Reading a minibinder interface on a glycine N-acyltransferase-like protein

A lone tryptophan marks one end of the binding site on our target, a glycine N-acyltransferase-like protein from Branchiostoma. The rest of the site spreads over strands, helices and loops. The starting minibinder, 90 residues long, lays helices against this surface and pairs its terminal strand with the target's backbone.

Target sequence: MSCHRLSSRALQEFVNTFRLTRDLTVGPSTAKIFFTARNYLAGKIPGGMVFAVDKWPDYTAVMCASGEGTYKFMQDIETYTFYWENKDGLLQLLREDKLVDWGKNFTIAAFSEKGLPVLNHVCRQMGKPAPQQDNLVQVHTAFHPNVLPATDR

Starting binder: MSILIKFEMAALKEISKQLEKDSKPDLKKVEKKLKKVYKKFLKKISGSSDEAKRALRFEYNLSLEYAKELVKAVNKGKLPIFKVYFVRIK

Co-folded model of the target and the binder:
């Protein structure tokens, strides 16, 4: 088993094809990963970024991470963002020690609650405390029935 | 907490605020909130390197793209329940 760190060439192919079959609005991190990849390829990020997938080219999960030096000027800690279509893909990325540095403190941004059982499991396997949840934001379209289209929800 | 997370939180909080008022989220109001956050951070790092300032500009621009997609998703009814975690691992 091996996860695939995407070369610039593979990342360009990812950017060219991702939204053809995936909806950028399907979760909290999907648009973030896509637009980060596109901006990185355009040379707009002043440090390294790492993009990786569980399988290439038939990926089911995608990760992006700050490379060395990208955000150190702003005293940020390492930040990861994940997209996944099934829990096995997320699990593979989280366990890949060359992609996620479990020897450091880090943050996962825009992480869906649906991934918490997998994350809790991996934290236990790594001998780490349960993940600390910072800054929960909840958005419910059901609060605003007058703005919803006339469809079953 | 990273600066990107602060931009993402600001966008989500503004959208949530508008939804609580029975208002359809207005992208222009979200963008104004993000610009205020950007200006605050730009002032905070005014003595820092050009590289730090470019990184902040990138994070701000990324947050604008993120906000556009979020507003579209809410307005299309594609996000009926949406919990966002910013999770710290020690």
């Amino acid at each position: 088993m091996s996860c695939h760190r995407l070369s610039s060439r593979a990342l360009q192919e990812f950017v060219n094809t991702f939204r053809l079959t995936r909806d950028l609005t399907v979760g909290p991190s999907t648009a973030k990963i896509f637009f980060t990849a596109r901006n990185y390829l355009a040379g707009k990020i002043p440090g390294g970024m790492v993009f990786a997938v569980d399988k290439w080219p038939d990926y089911t999960a995608v990760m992006c991470a700050s490379g060395e030096g990208t955000y150190k000027f702003m005293q940020d800690i390492e930040t990861y963002t994940f997209y996944w279509e099934n829990k096995d893909g997320l699990l593979q990325l989280l366990r890949e020690d060359k992609l996620v540095d479990w020897g450091k403190n880090f943050t996962i941004a825009a992480f869906s609650e649906k991934g918490l059982p997998v994350l809790n499991h991996v934290c236990r396997q790594m001998g780490k405390p349960a993940p600390q949840q910072d800054n929960l934001v909840q958005v419910h379209t059901a609060f605003h029935p007058n703005v919803l289209p006339a469809t079953d929800r | 907490m990273s600066i990107l997370i602060k931009f993402e939180m600001a966008a989500l909080k503004e959208i949530s605020k508008q939804l609580e008022k029975d208002s359809k989220p207005d992208l222009k109001k979200v963008e104004k909130k993000l610009k205020k956050v950007y200006k605050k951070f730009l002032k905070k790092i005014s003595g820092s390197s050009d590289e730090a300032k470019r990184a902040l500009r990138f994070e701000y621009n990324l947050s604008l793209e993120y906000a556009k997609e979020l507003v579209k998703a809410v307005n299309k009814g594609k996000l009926p329940i949406f919990k966002v975690y910013f999770v710290r691992i020690k």

Every structure and outcome here comes from computer prediction, with no laboratory measurement behind it. Each mutant is made from, and compared with, the reference, meaning the best design so far. Substitutions are always in the binder, and target residues are labelled as such.

(1) Leu62Asp, in the third helix, is computed to be favorable. Leucine rests against target Phe35, whereas aspartate forms a salt bridge with target Lys32 and a hydrogen bond to target Asn39. Binder Glu65 loses its own contacts with target Phe35 and Asn39, but a polar group at position 62 seems worth the trade. This mutant becomes the reference.

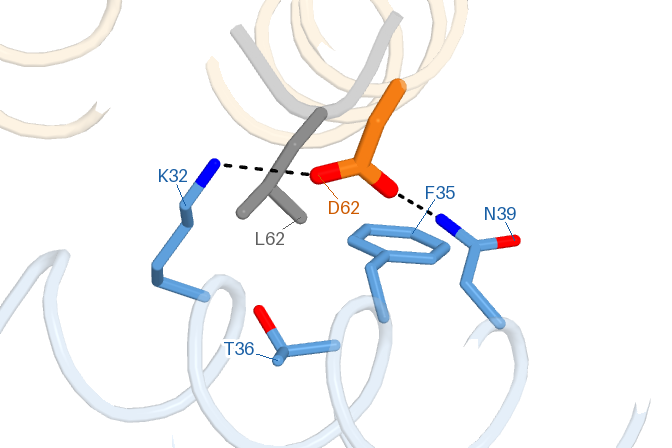
Leu62Asp beside target Lys32, Phe35 and Asn39, with the old side chain gray, the new one orange and target residues blue. Each close-up shows one of several predicted models, with close polar atoms joined by dashes; a bond that most other predictions lack is treated as absent in the text.

(2) In the binder's strand, Tyr85His is computed to be strongly favorable. Both residues make backbone hydrogen bonds with target Ala110 and Phe111 and lie against target Glu113, Leu116 and Leu136. Histidine adds hydrogen bonds to target Glu113 and Gln133, so its smaller, nitrogen-bearing ring may suit this partly polar pocket. The substitution is carried forward.

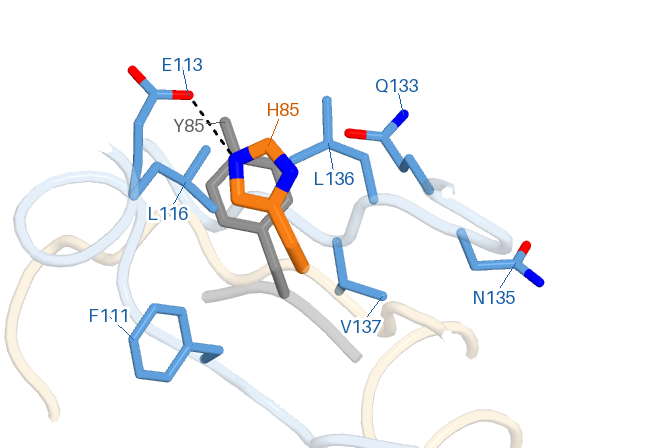
Tyr85His among target Phe111, Glu113, Leu116, Gln133 and Leu136.

(3) Leu4Phe with Ile89Val is computed to be strongly unfavorable. In the first helix, phenylalanine settles against target Lys32, which leucine only grazes. At the strand's end, Ile89 fills a hydrophobic pocket of target Trp102, Phe106, Leu119, Cys123 and Pro131, and the shorter valine no longer reaches Leu119 or Pro131. An underfilled pocket is a plausible cause, though this mutant cannot separate the substitutions. Both are dropped.

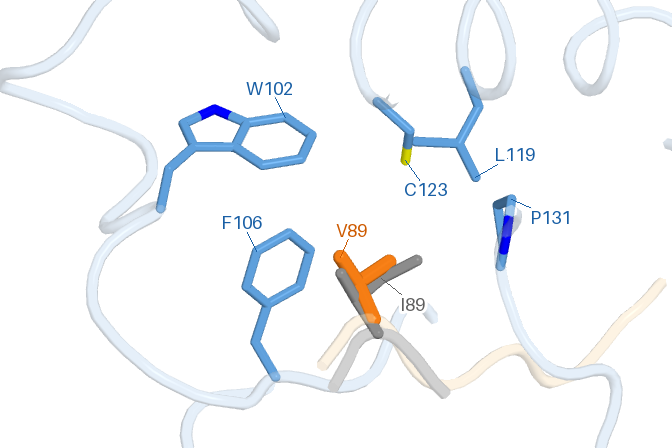
Ile89Val with target Trp102, Phe106, Leu119, Cys123 and Pro131.

(4) The pair Leu19Asp and Ile45Asn is computed to be unfavorable. Leu19, in the first helix, touches target Val139 and His144; aspartate keeps Val139, loses His144 and hydrogen-bonds to target His140. Position 45, in the second helix, has no lasting target contact in either form. Replacing hydrophobic residues with polar ones may disturb the binder's own packing, but the contacts do not settle the cause. The reference stands.

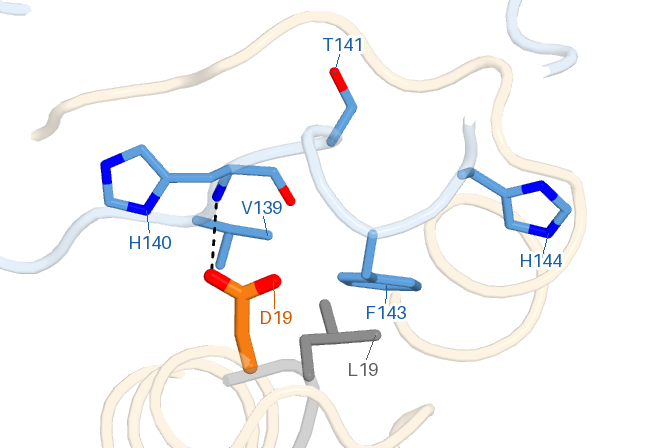
Leu19Asp near target Val139, His140 and His144.

(5) Leu79Gln, in the loop before the strand, is computed to be strongly unfavorable and is discarded. Leucine lies against target Gly27. Glutamine leaves it, hydrogen-bonding to the backbone of target Thr25 and, through its own backbone, to target Thr141. Binder Lys13, Leu19 and Phe58 also lose contacts. The leucine may seat this loop in a way that new hydrogen bonds cannot replace.

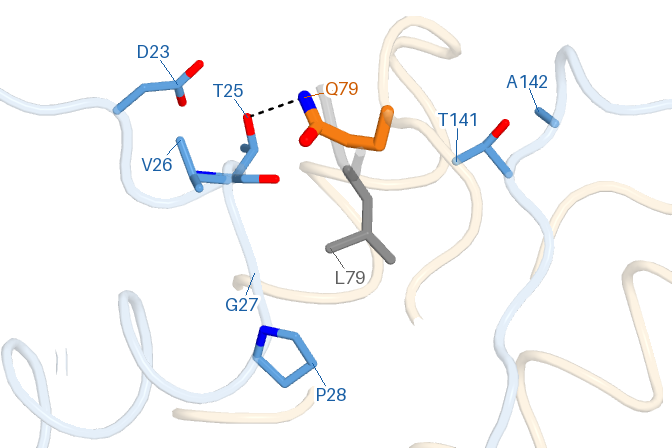
Leu79Gln with target Thr25, Gly27 and Thr141.

(6) Together, Phe58Ile, Glu59Ala and Asp62Asn are computed to be strongly favorable. All sit in the third helix. Isoleucine keeps phenylalanine's contact with target Lys44 but gives up target Ile45 and Pro46, and alanine loses glutamate's hydrogen bond to target Tyr71. Asparagine retains the bond to target Asn39 and exchanges the salt bridge with target Lys32 for packing against target Phe35. Meanwhile, binder Glu8 pairs with target Lys32, and binder Glu69 with target Arg19. The helices may be seated better, though no single substitution can take the credit. All three enter the reference.

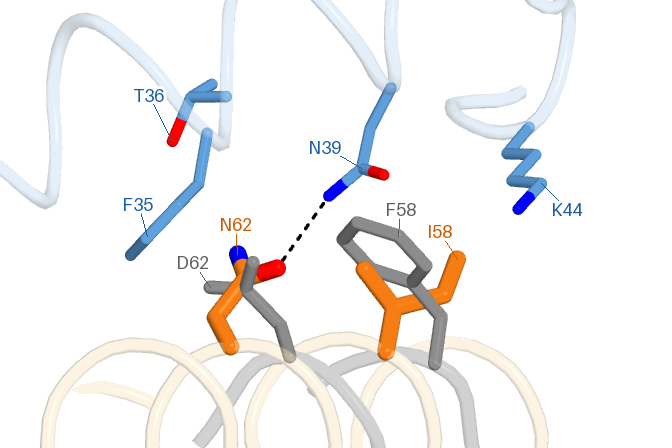
Asp62Asn and Phe58Ile near target Phe35, Asn39 and Lys44, with the old binder superimposed on the new pose.

(7) Glu20Leu with Val87Thr is computed to be neutral. In the first helix, either residue at position 20 only brushes target His140. In the strand, threonine preserves the backbone pairing with target Ile108, while its packing moves from target Ile108 and Gln133 to target Pro131. Its valine-like branched shape may explain the tolerance. Neither substitution is kept.

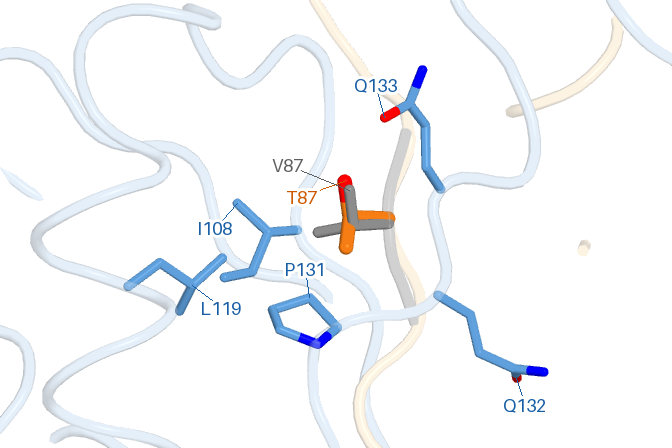
Val87Thr beside target Ile108, Pro131 and Gln133.

(8) Glu51Arg reverses a charge in the third helix and is computed to make no real difference. Both side chains lean on target Phe73, probably through their carbon stems, which would leave the charge at the tip unimportant. The reference keeps glutamate.

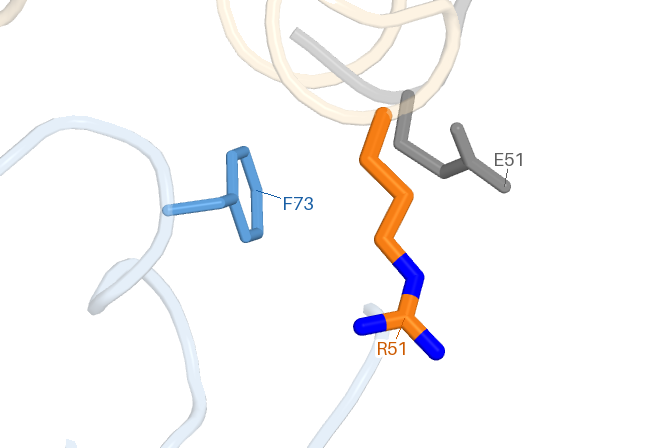
Glu51Arg next to target Phe73.

(9) Another single substitution, Lys83Asn, is computed to be neutral and is not adopted. This strand position loses its salt bridge with target Glu113 but keeps its backbone bond to that residue and its packing with target Glu113, Leu136 and Gln138. The salt bridge appears dispensable while those contacts persist.

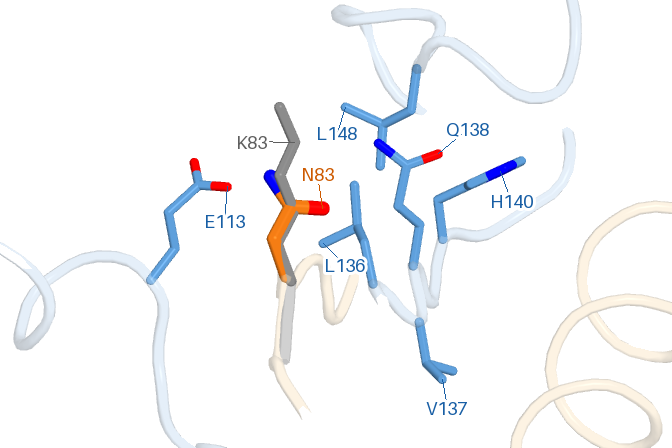
Lys83Asn with target Glu113, Leu136 and Gln138.

(10) On its own, Glu20Leu is computed to be neutral. Glutamate skims target His140, and leucine makes similarly faint contact with it and with target Thr141, Ala142 and His144, presumably burying too little surface to matter. The result also suggests that Val87Thr has little effect in mutant 7. The reference is unchanged.

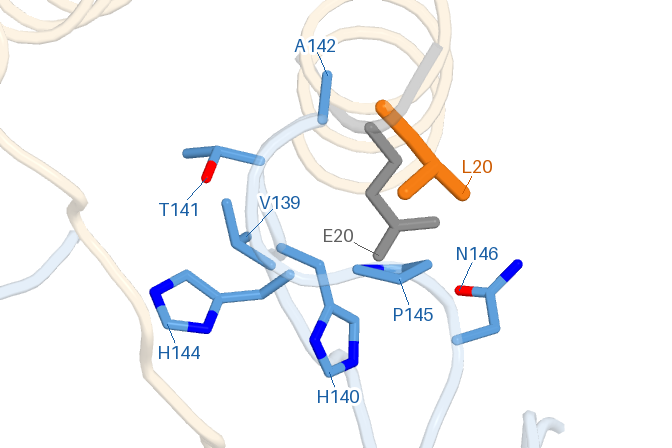
Glu20Leu near target His140, Thr141, Ala142 and His144.

(11) In the first helix, Ile5Met is computed to have no appreciable effect. Isoleucine sits just within reach of target Lys32, Thr79 and Ala109, while the longer, flexible methionine packs against target Thr79 and Thr107. Closer contact brings no predicted gain here, and isoleucine stays.

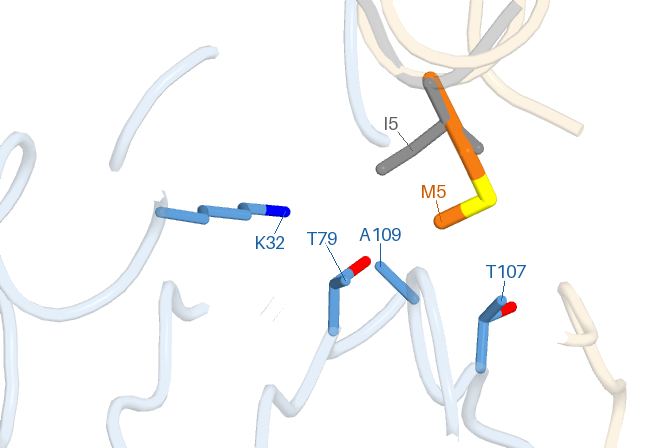
Ile5Met among target Lys32, Thr79, Thr107 and Ala109.

(12) The combination of Glu20Arg, Pro80Val and His85Tyr is computed to be neutral. Arginine lies more firmly against target His140 than glutamate does. Valine, in the loop before the strand, has the amide hydrogen that proline lacks and gains a backbone bond with target Thr141. Tyrosine loses histidine's hydrogen bonds to target Glu113 and Gln133. Given mutant 2, gains elsewhere may be offsetting a loss at position 85, or histidine may matter less in this background. None is carried forward.

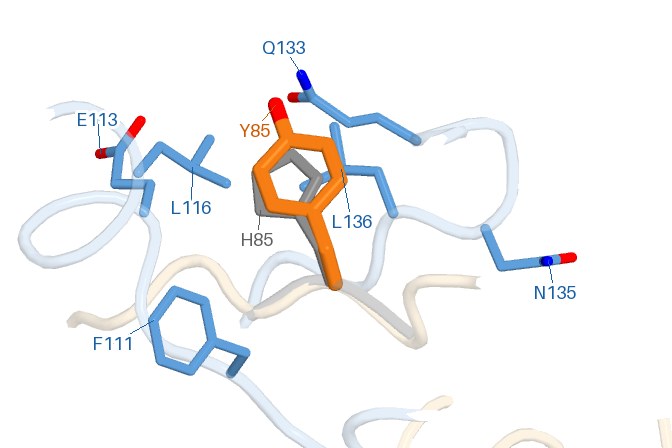
His85Tyr with target Phe111, Glu113, Leu116, Gln133 and Leu136.

(13) Leu4Phe with Ile89Leu is computed to be neutral, leaving the reference in place. Position 4 stays against target Met74 and shifts from target Tyr71 to Phe73. Leu89 keeps isoleucine's contacts with target Trp102, Phe106, Leu119 and Pro131 and adds target Ile108. Since Leu4Phe is tolerated here, the short valine is the likelier problem in mutant 3, although the two references differ.

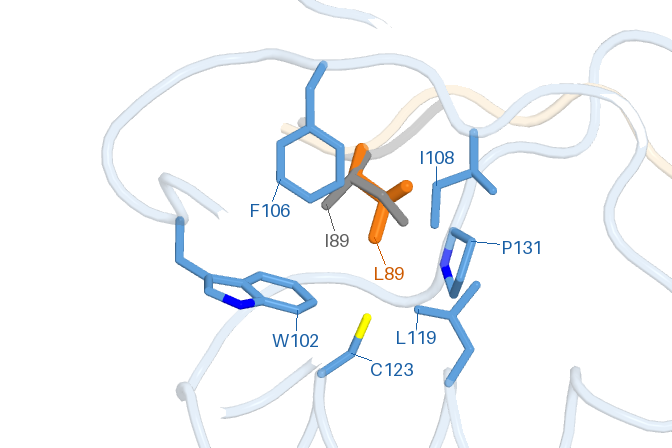
Ile89Leu with target Trp102, Phe106, Ile108, Leu119 and Pro131.

(14) Introduced together, Lys21Arg, Glu51Gln and Glu69Arg are computed to leave the design about level. Position 21 remains without a stable target contact, and position 51 still rests on target Phe73. In the third helix, Arg69 gives up glutamate's salt bridge with target Arg19, touches target Leu24 and brings positive charge close to target Arg19 and Arg38. New packing, including binder Tyr66 against target Phe35, may offset the repulsion. The mutant is set aside.

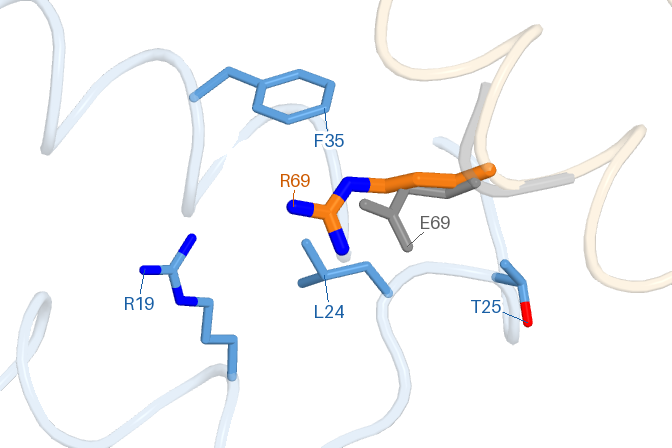
Glu69Arg near target Arg19, Leu24 and Phe35.

(15) Ser16Gly with Pro80Ile is computed to be favorable. In the first helix, glycine loses serine's hydrogen bond to the backbone of target Gln138 and most of its contact with target Val139. Where proline only packs against target Thr141, Ile80 hydrogen-bonds to it through the backbone. Binder Glu20 and Ile81 also gain packing with target Val139 and His140, respectively. Extended strand pairing may help, but valine makes a similar bond in the neutral mutant 12, and neither substitution is tested alone. Both join the reference.

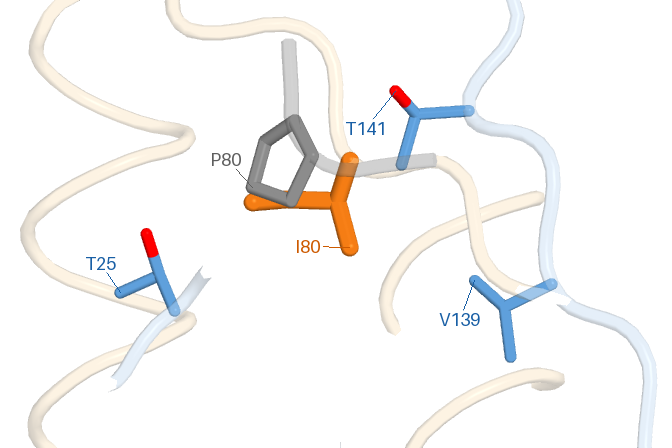
Pro80Ile beside target Thr25, Val139 and Thr141.

(16) The set Leu4Pro, Phe82Tyr and Lys90Leu is computed to be neutral. Proline, near the start of the first helix, keeps target Met74 and trades target Tyr71 for Phe73. In the strand, Tyr82 reproduces phenylalanine's contacts with target Pro28 and Val139. The terminal Leu90 retains the backbone bond to target Lys128 and adds packing with target Asn105 and Gln132. The strand's anchoring contacts survive, which may explain the tie, and the reference holds.

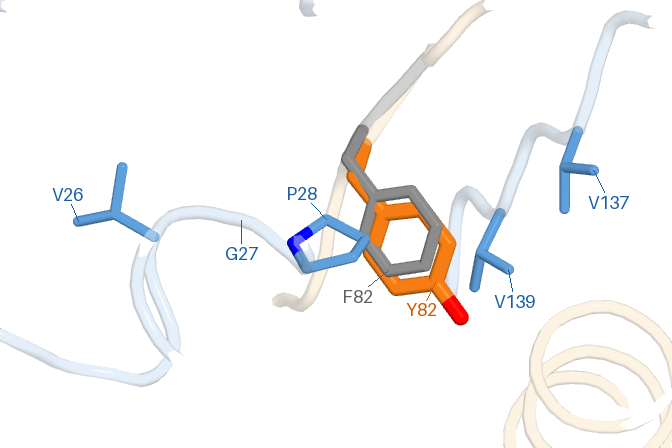
Phe82Tyr with target Pro28, Val137 and Val139.

(17) Tyr66Arg, in the third helix, is computed to be unfavorable. The tyrosine ring covers target Pro28 and Ala31, whereas arginine offers a hydrogen bond to the backbone of Pro28 and loses that packing. A charged side chain seems a poor match for this small nonpolar patch, and tyrosine is retained.

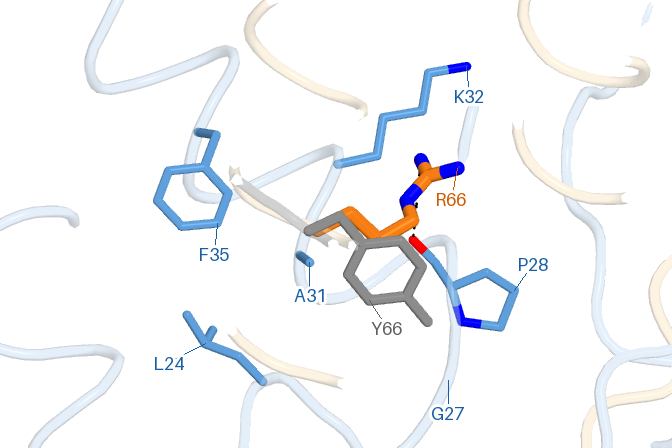
Tyr66Arg near target Pro28, Ala31, Lys32 and Phe35.

(18) Leu12Ile with Tyr66Leu is computed to be neutral. In the first helix, isoleucine keeps leucine's contact with target Pro28 and adds target Val137. Leu66 loses target Ala31 but still covers Pro28. Set beside mutant 17, this suggests that nonpolar cover matters more than an aromatic ring, although Ile12 could be compensating. Neither substitution is adopted.

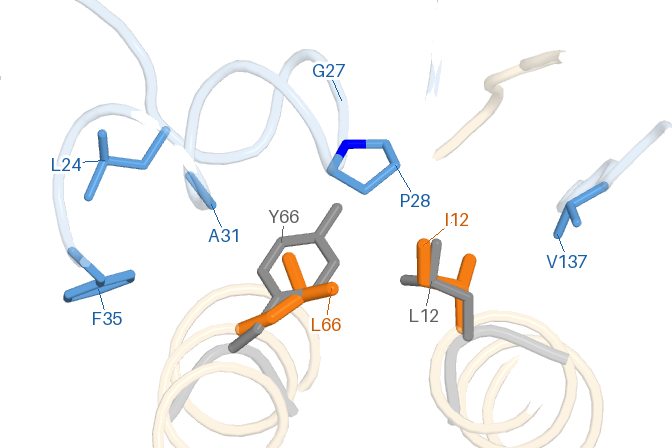
Tyr66Leu and Leu12Ile with target Pro28, Ala31 and Val137.

The best design overall is mutant 15, which differs from the start by Ser16Gly, Phe58Ile, Glu59Ala, Leu62Asn, Pro80Ile and Tyr85His. It is computed to be strongly favorable relative to the start, and its interface is predicted with confidence.

Final binder: MSILIKFEMAALKEIGKQLEKDSKPDLKKVEKKLKKVYKKFLKKISGSSDEAKRALRIAYNNSLEYAKELVKAVNKGKLIIFKVHFVRIK

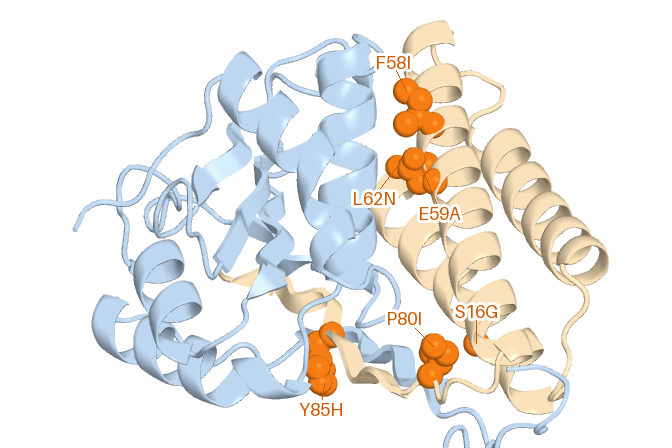
The whole final complex, with the target pale blue, the binder pale orange and side chains that differ from the start as orange spheres.

What does this target want? The predictions favor a binder strand that pairs with the target's backbone from Phe106 to Phe111 and from Asn135 to Thr141. Along it, they favor a hydrophobic side chain of isoleucine or leucine size at position 89, in the pocket by target Trp102, and histidine at 85, within hydrogen-bonding reach of target Glu113. An aromatic ring at 82 lies against target Pro28 and Val139, and a residue with a free backbone amide at 80 may help extend the pairing.

Outside the strand, the predictions favor a small polar side chain at binder position 62 to meet target Asn39, nonpolar cover for target Pro28 at 66, and leucine at 79. Binder positions 5, 20, 51 and 83 tolerate the alternatives tried. The predictions argue against glutamine at 79, arginine at 66, the combination of Asp19 and Asn45 in the binder, and probably valine at 89. Above all, they caution against giving up hydrophobic packing at positions 66 and 79 for a new hydrogen bond.